Scientist: Which surface does this minibinder cover? The target is a Streptomyces ricin B lectin domain-containing protein: MSRSIRAALATAAGLTALVGGTATAHAAPVASAPALAKLQAAHSGKCLTTTNGSFNNGANAAQSTCVDGLDNQVFELAPAGDGTFEIRAKHSGKCLEVRGGGTKAGDNVWQWWCGEGDHQRWRFRLVEVAKELFELRPEHAPNQCLDVYDSQTADGANVTQFTCNGGDNQRWRILPVAG

The starting binder is: MTPEEEADELEEQAKKLSPEIRRLVEQLVEQIRDFPDLKTPLGRIRLYLRKEFGWTPEELQEFVREYERQQ

Predicted complex (target, then binder):
Amino acid sequence: MSRSIRAALATAAGLTALVGGTATAHAAPVASAPALAKLQAAHSGKCLTTTNGSFNNGANAAQSTCVDGLDNQVFELAPAGDGTFEIRAKHSGKCLEVRGGGTKAGDNVWQWWCGEGDHQRWRFRLVEVAKELFELRPEHAPNQCLDVYDSQTADGANVTQFTCNGGDNQRWRILPVAG
Amino acid sequence: MTPEEEADELEEQAKKLSPEIRRLVEQLVEQIRDFPDLKTPLGRIRLYLRKEFGWTPEELQEFVREYERQQ
Repeated sequence: MSRSIRAALATAAGLTALVGGTATAHAAPVASAPALAKLQAAHSGKCLTTTNGSFNNGANAAQSTCVDGLDNQVFELAPAGDGTFEIRAKHSGKCLEVRGGGTKAGDNVWQWWCGEGDHQRWRFRLVEVAKELFELRPEHAPNQCLDVYDSQTADGANVTQFTCNGGDNQRWRILPVAG
Repeated sequence: MTPEEEADELEEQAKKLSPEIRRLVEQLVEQIRDFPDLKTPLGRIRLYLRKEFGWTPEELQEFVREYERQQ
């Protein structure tokens, strides 16, 4: 067993025990930069936005004209297991979720403290390679898609989940943002 | 489809994307492969070792084998 592996096993054994008592090492530096992006709806060219830049639980998700430098349009795509991601609003640190874990078409999407629920976990599916378009499917209701309500194109148009139907209001570009 | 199969498919599709988007998608693919199960203590320890110590996939694989031997 190499020196690096033995050191890590000692650290991991400590971490396993420390999860029960002293997992203090903790503010461990991230070895790689976070994946930051804007999410642009294909039908309107507008960006997923936390309304008014609010820091509160329950602050709504809507579309608005994409603006460089607006942190309430920037999201961290953080791994959440099983090929899913949290979509964390950069300005607030909160997670994009389907309200209350609802499974119906039209159930609202907003930000909330990040937790362990599948309604805060999103599967990214590349569905049009040439146009670089993704579906964003909530894990708790995997036949639903992140959807701009009624294909509206105005600023402030609401974002919900809706039954995946291939519409451009359910297809998103992932626009990288430098950290 | 398994997380690894999803990662393989997405990586292959990413070759057709514009360079800036390809780099982001390849980062997501790496995260899927590196953190296959964040719901278990072993999965969380692997995330910590990768992020804190920059462990390679080979080092992570050997860690998993040693951890399982000690169970």

Colleague: It lies across the target's strands and loops, around F85, L126 and P176, and reaches a helix near the target's N-terminus. The structures are computed, as is the direction of every change in binding, and no measurement confirms them.

Scientist: Taking each binder variant against the working design, the best so far, what does L10I/E52Q do?

Colleague: The modelled interface deteriorates. In helix 1, the branched I10 meets target F85, where leucine met L126. In helix 3, Q52 loses glutamate's faint contact. The binder also shifts, and either swap could be responsible. We keep the starting design.

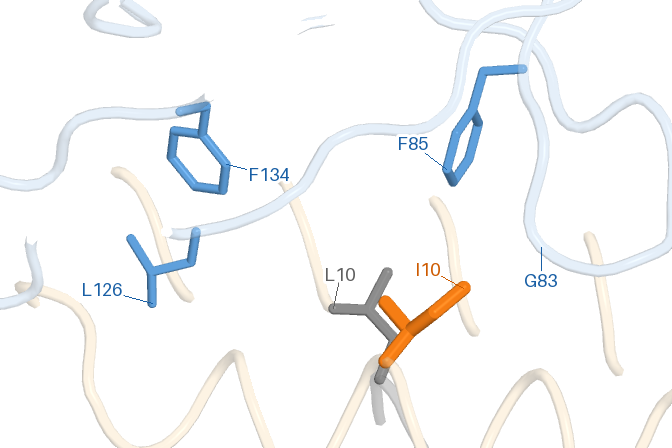
L10I near target F85 and L126, with the old side chain gray, the new one orange and target residues blue. Dashes in these pictures mark polar contacts in a single prediction; the description keeps to bonds found in a majority of the models.

Scientist: What about Q13P/K16Q?

Colleague: It deteriorates sharply, with no reliable placement of the binder. Both original residues, in helix 1, lean on target V129, and Q13 also on L126. Proline may disrupt that helix, though its effect isn't isolated.

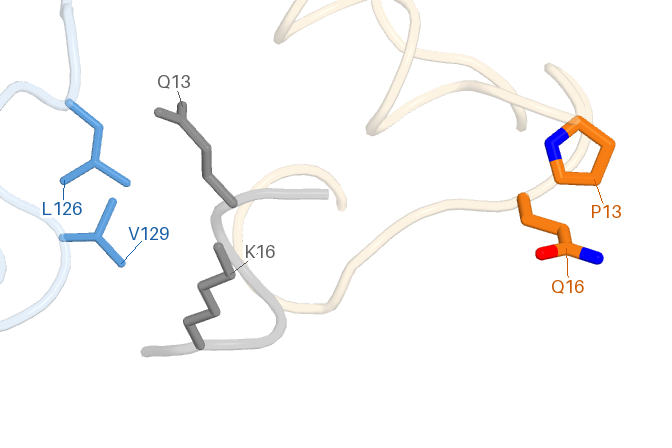
Q13P/K16Q overlaid on the earlier pose, beside target L126 and V129.

Scientist: And E6Q/K51R?

Colleague: The modelled interface improves, making this the working design. In helix 1, Q6 trades a salt bridge to target R123 for hydrogen bonds to R123 and the G83 backbone, which a neutral amide suits. In helix 3, lysine only grazed the target, while R51 pairs with target E76, despite positive R88 nearby. Either could explain the gain.

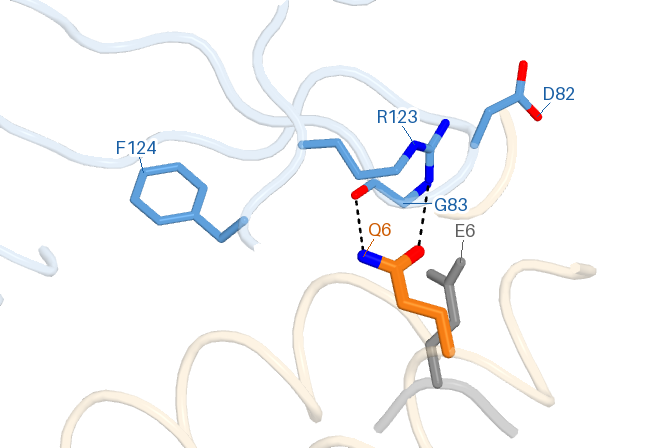
E6Q beside target G83 and R123.

Scientist: How does E20N/L24F compare?

Colleague: The prediction holds level, so neither is kept. In helix 2, N20 touches target P176 as glutamate did. F24 retains leucine's contacts with target I174 and P176 and adds A35, L36, A37 and L77. The ring apparently fits, without a net gain.

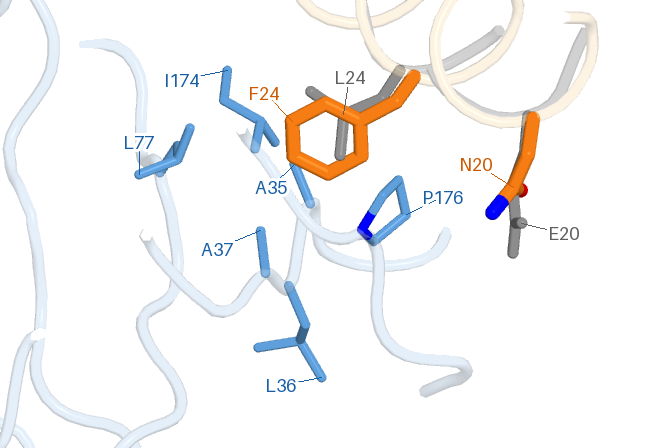
E20N/L24F with target A35, L77, I174 and P176.

Scientist: Suppose we take Q6F/L24R?

Colleague: The modelled interface deteriorates severely, and the binder's position becomes uncertain. Phenylalanine cannot make Q6's side-chain hydrogen bonds, and arginine brings charge where leucine lay on nonpolar target I174 and P176. Both are plausible causes.

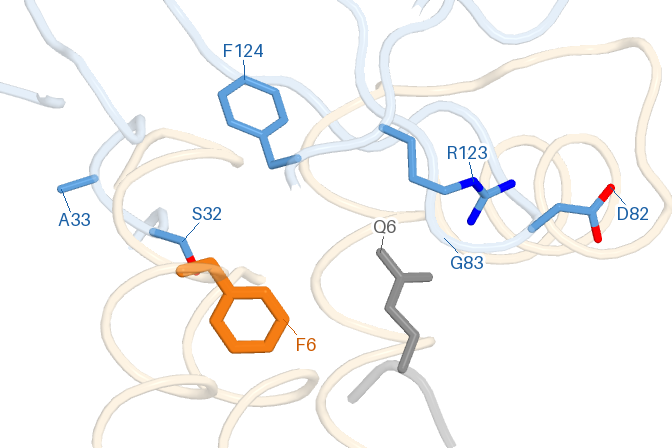
Q6F overlaid on the earlier pose, near target G83 and R123.

Scientist: What happens with I32F/L49V?

Colleague: A large deterioration, leaving no trustworthy pose. I32, in helix 2, sits against target G83 and F85, where a ring may be too bulky. L49 has no stable target contact, but valine could weaken its helix, helix 3.

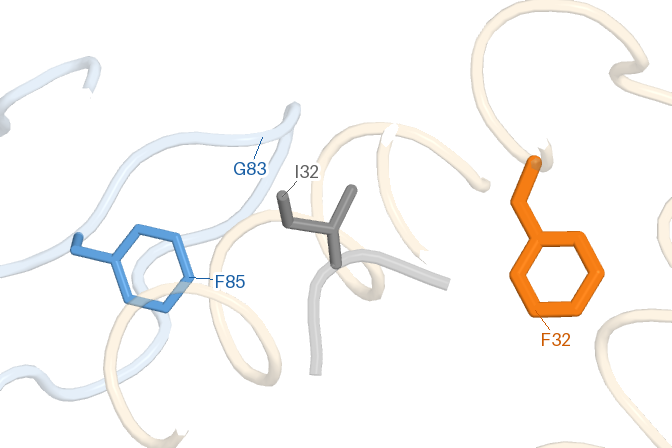
I32F overlaid on the earlier pose, against target G83 and F85.

Scientist: And I21L/Q31L?

Colleague: This pair improves the modelled interface and is carried forward. Both are in helix 2. L21 keeps isoleucine's contact with target I174 and adds E132. L31 covers target P79 and F85 as glutamine did, and a hydrocarbon probably suits those rings better, though the credit can't be divided.

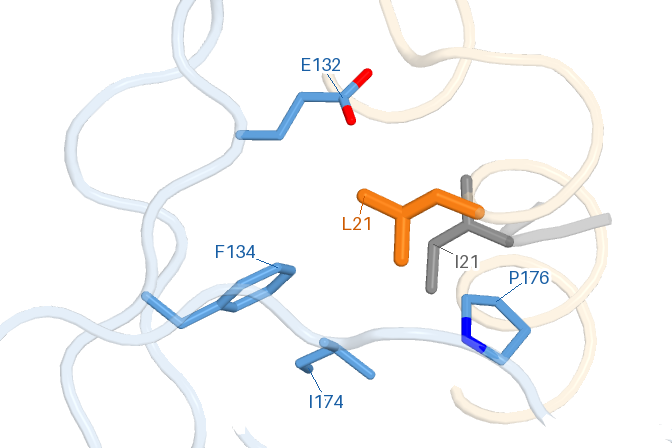
I21L among target E132, F134, I174 and P176.

Scientist: What comes of E62R/F63V?

Colleague: Essentially no change, and the working design stands. In helix 4, R62 brushes target H26 where glutamate had no regular partner. The smaller V63 meets target T11 instead of L9 as the binder shifts, so a ring seems dispensable there.

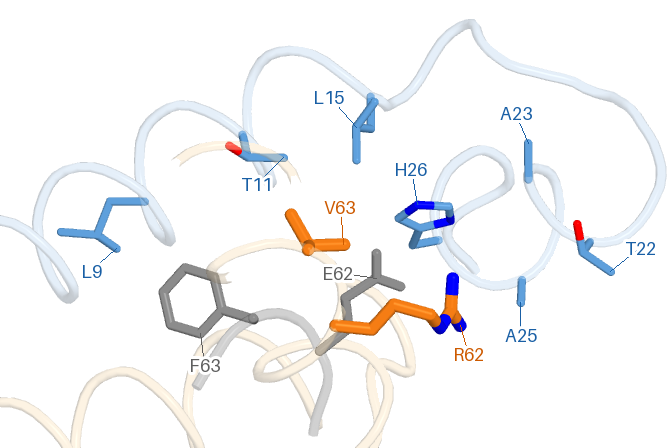
E62R/F63V near target L9, T11 and H26.

Scientist: How about E20A/E66P?

Colleague: The modelled interface stays much the same, so we pass it over. A20 keeps only a trace of the contact with target P176. Position 66, near the end of helix 4, has no lasting target contact before or after, which may be why proline is tolerated.

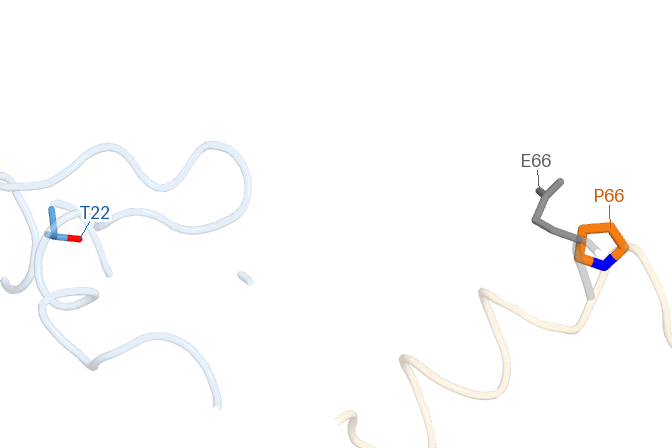
E66P with target T22.

Scientist: And L24K/K39Y?

Colleague: It deteriorates greatly, and no dependable pose emerges. Binder L24 now rests on target A35 and P176, while K39, in a loop, has no consistent partner. As with arginine, charge on that nonpolar patch is suspect, but both variants carry a second swap.

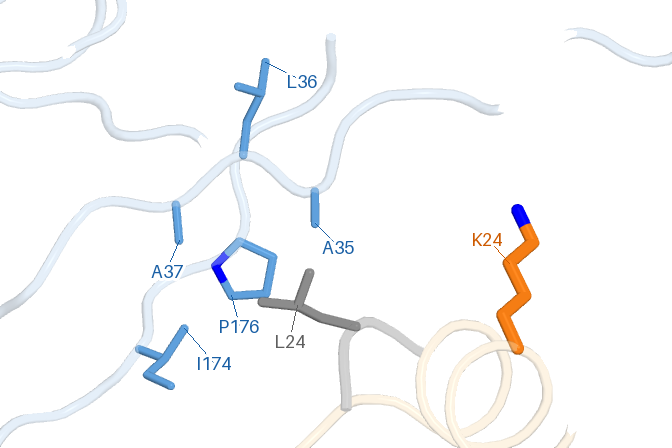
L24K overlaid on the earlier pose, near target A35 and P176.

Scientist: What does E20A/E62Y give?

Colleague: No appreciable difference, so it isn't adopted. A20 again only skims target P176, and Y62, like glutamate, finds no stable hold. Both positions look peripheral.

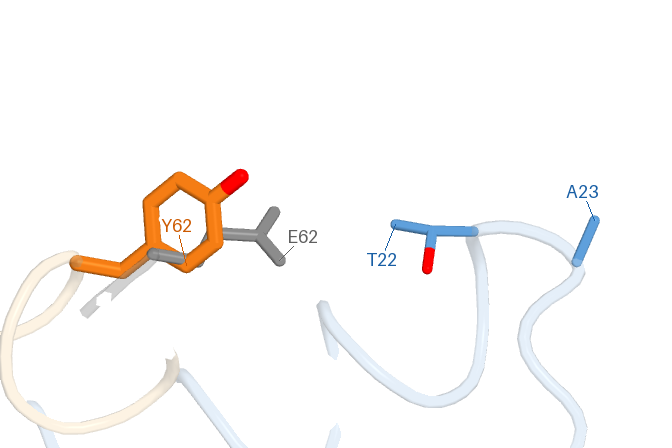
E62Y with target T22 and A23.

Scientist: How does L10F/Y67F fare?

Colleague: The modelled interface neither improves nor deteriorates, and the working design stays. Leucine was just touching target L126; F10 reaches target F124, but the binder shifts and its Q13 leaves V129, perhaps offsetting that. In helix 4, position 67 has no regular contact with or without its hydroxyl.

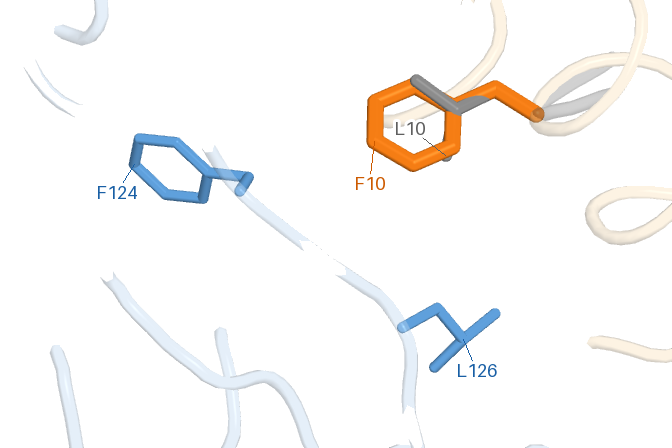
L10F beside target F124 and L126.

Scientist: And E20N/F63Y?

Colleague: Again level, and not kept. N20 has less contact with target P176 than glutamate. Y63 lies on target L9 as phenylalanine did, so the added hydroxyl seems to matter little.

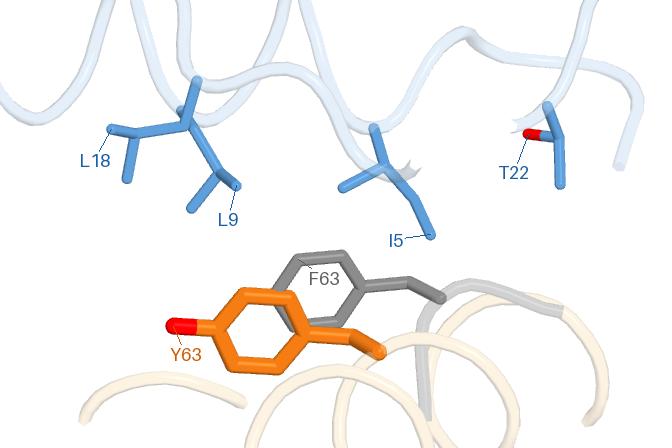
F63Y near target I5 and L9.

Scientist: What of Q27V/I32M?

Colleague: The prediction hardly moves, so both are left out. In helix 2, V27 loses glutamine's hydrogen bond to the target A33 backbone and most of its contact with A35. M32 preserves the packing on target G83 and F85 in a shifted pose; its flexibility may let it fit where a ring might not.

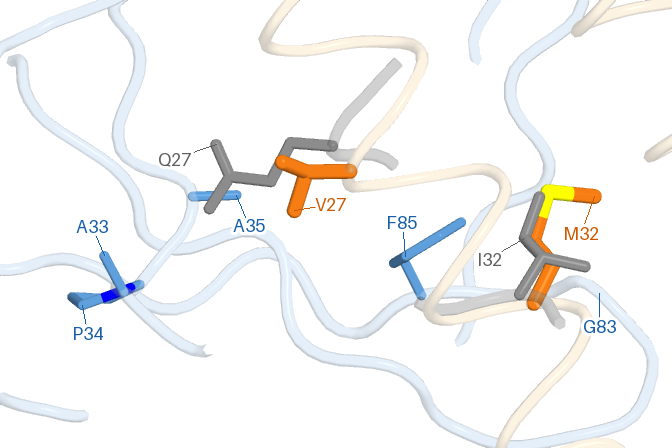
Q27V/I32M with target A33, A35, G83 and F85.

Scientist: And L10G/R50L?

Colleague: The modelled interface deteriorates steeply, with no convincing placement. Binder L10 only grazed target L126, and R50, in helix 3, only grazed target S32, so contacts don't explain it. Glycine may destabilize helix 1.

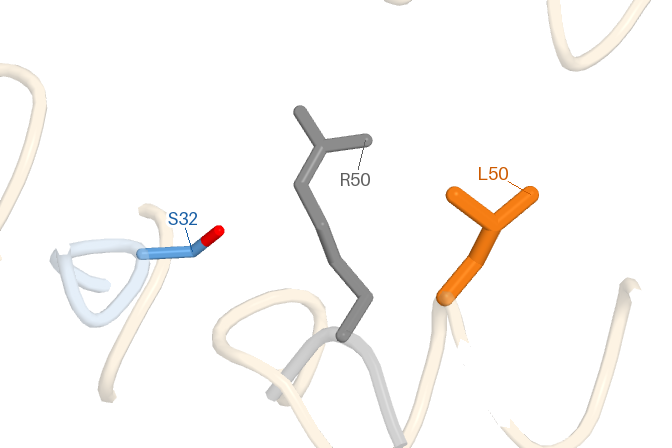
R50L overlaid on the earlier pose, near target S32.

Scientist: What follows from K16E/L38P?

Colleague: An improvement in the modelled interface, and a new working design. E16 stays on target V129 despite its reversed charge. In the loop after helix 2, leucine covered target P79 to G81, whereas P38 covers G81 and D82. The binder shifts, bringing its L47, R50 and R51 onto target A80, P79 and A78, while R51 leaves E76. Proline may reshape the loop, but neither swap is isolated.

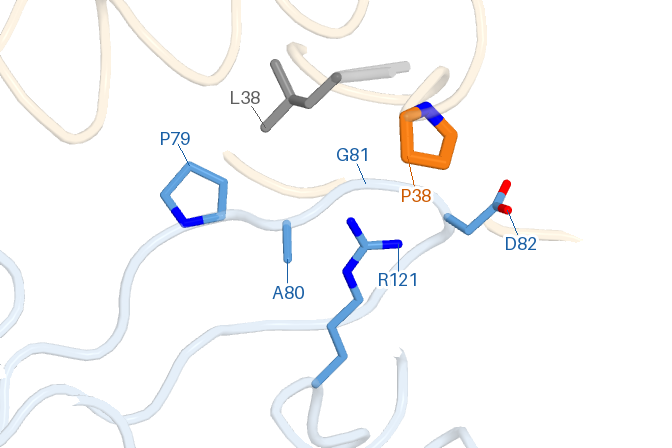
L38P beside the target loop from P79 to D82.

Scientist: And P38N/F53E?

Colleague: The modelled interface improves, and both are carried forward. N38 keeps the contact with target G81 and hydrogen-bonds to the A80 and G81 backbone, as proline's side chain cannot. In helix 3, phenylalanine had no steady partner, while E53 bonds to target R3 through its own backbone, so its charge needn't be the reason. Binder helix 4 also gains packing on target I5 and L9. The swaps' shares are unknown.

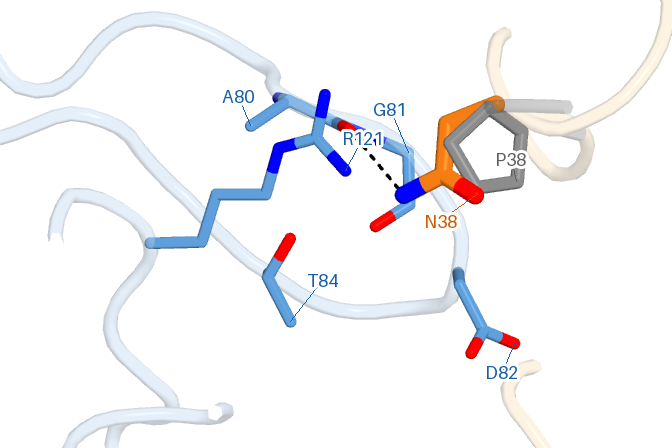
P38N near target A80 and G81, with the old binder overlaid on the new pose.

Scientist: What about N38K/L47S?

Colleague: The modelled interface deteriorates heavily, so the working design remains. K38 forms salt bridges with target D82, D118 and E139, but gives up asparagine's backbone bonds. In helix 3, the small, polar S47 loses leucine's packing on target P79 to G81, and binder R51 loses its bond to the P79 backbone. Added charge pairs apparently don't compensate for that close fit.

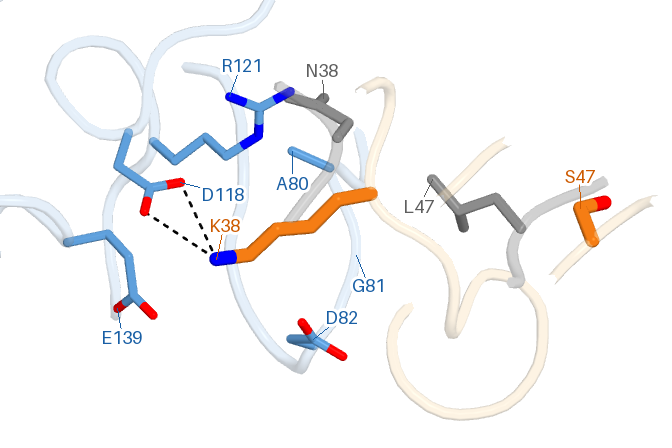
N38K/L47S near target A80, G81, D82, D118 and E139, with the old binder overlaid on the new pose.

Scientist: Which design comes out best overall?

Colleague: The one with E6Q/K16E/I21L/Q31L/L38N/K51R/F53E, whose interface is confidently predicted and far better than the start's: MTPEEQADELEEQAKELSPELRRLVEQLVELIRDFPDNKTPLGRIRLYLRREEGWTPEELQEFVREYERQQ

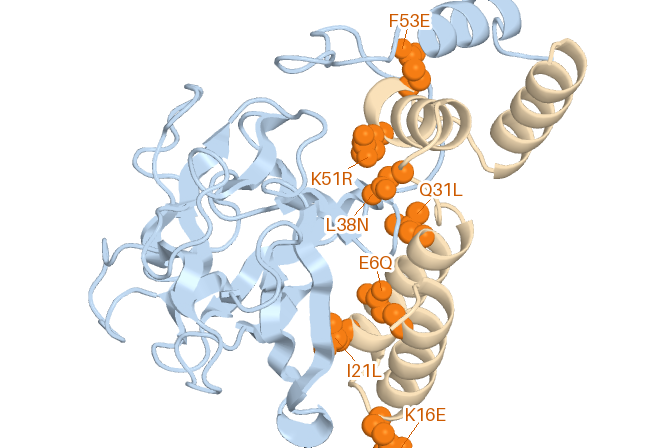
The final complex, with the target pale blue, the binder pale orange and changed side chains as orange spheres.

Scientist: So what does this target want from a binder?

Colleague: The predictions favor a nonpolar face on helix 2: binder L21 and L24 over target I174, A35 and P176, and L28, L31 and I32 around target F85. Binder L47 adds cover on target P79 to G81.

Around that face, they favor polar groups that reach the target's backbone: binder Q6 to G83, N38 to A80 and G81, and R51 to P79, with R51 also pairing with target E86. Binder helix 4 lies on the target's N-terminal helix, but its positions 62 and 63 tolerate variety, as does 20 in helix 2.

Since the swaps come in pairs, the warnings are tentative. The predictions argue against charge at binder position 24, rings at 6 and 32, proline or glycine within helix 1, and trading the close fit of 38 and 47 for salt bridges.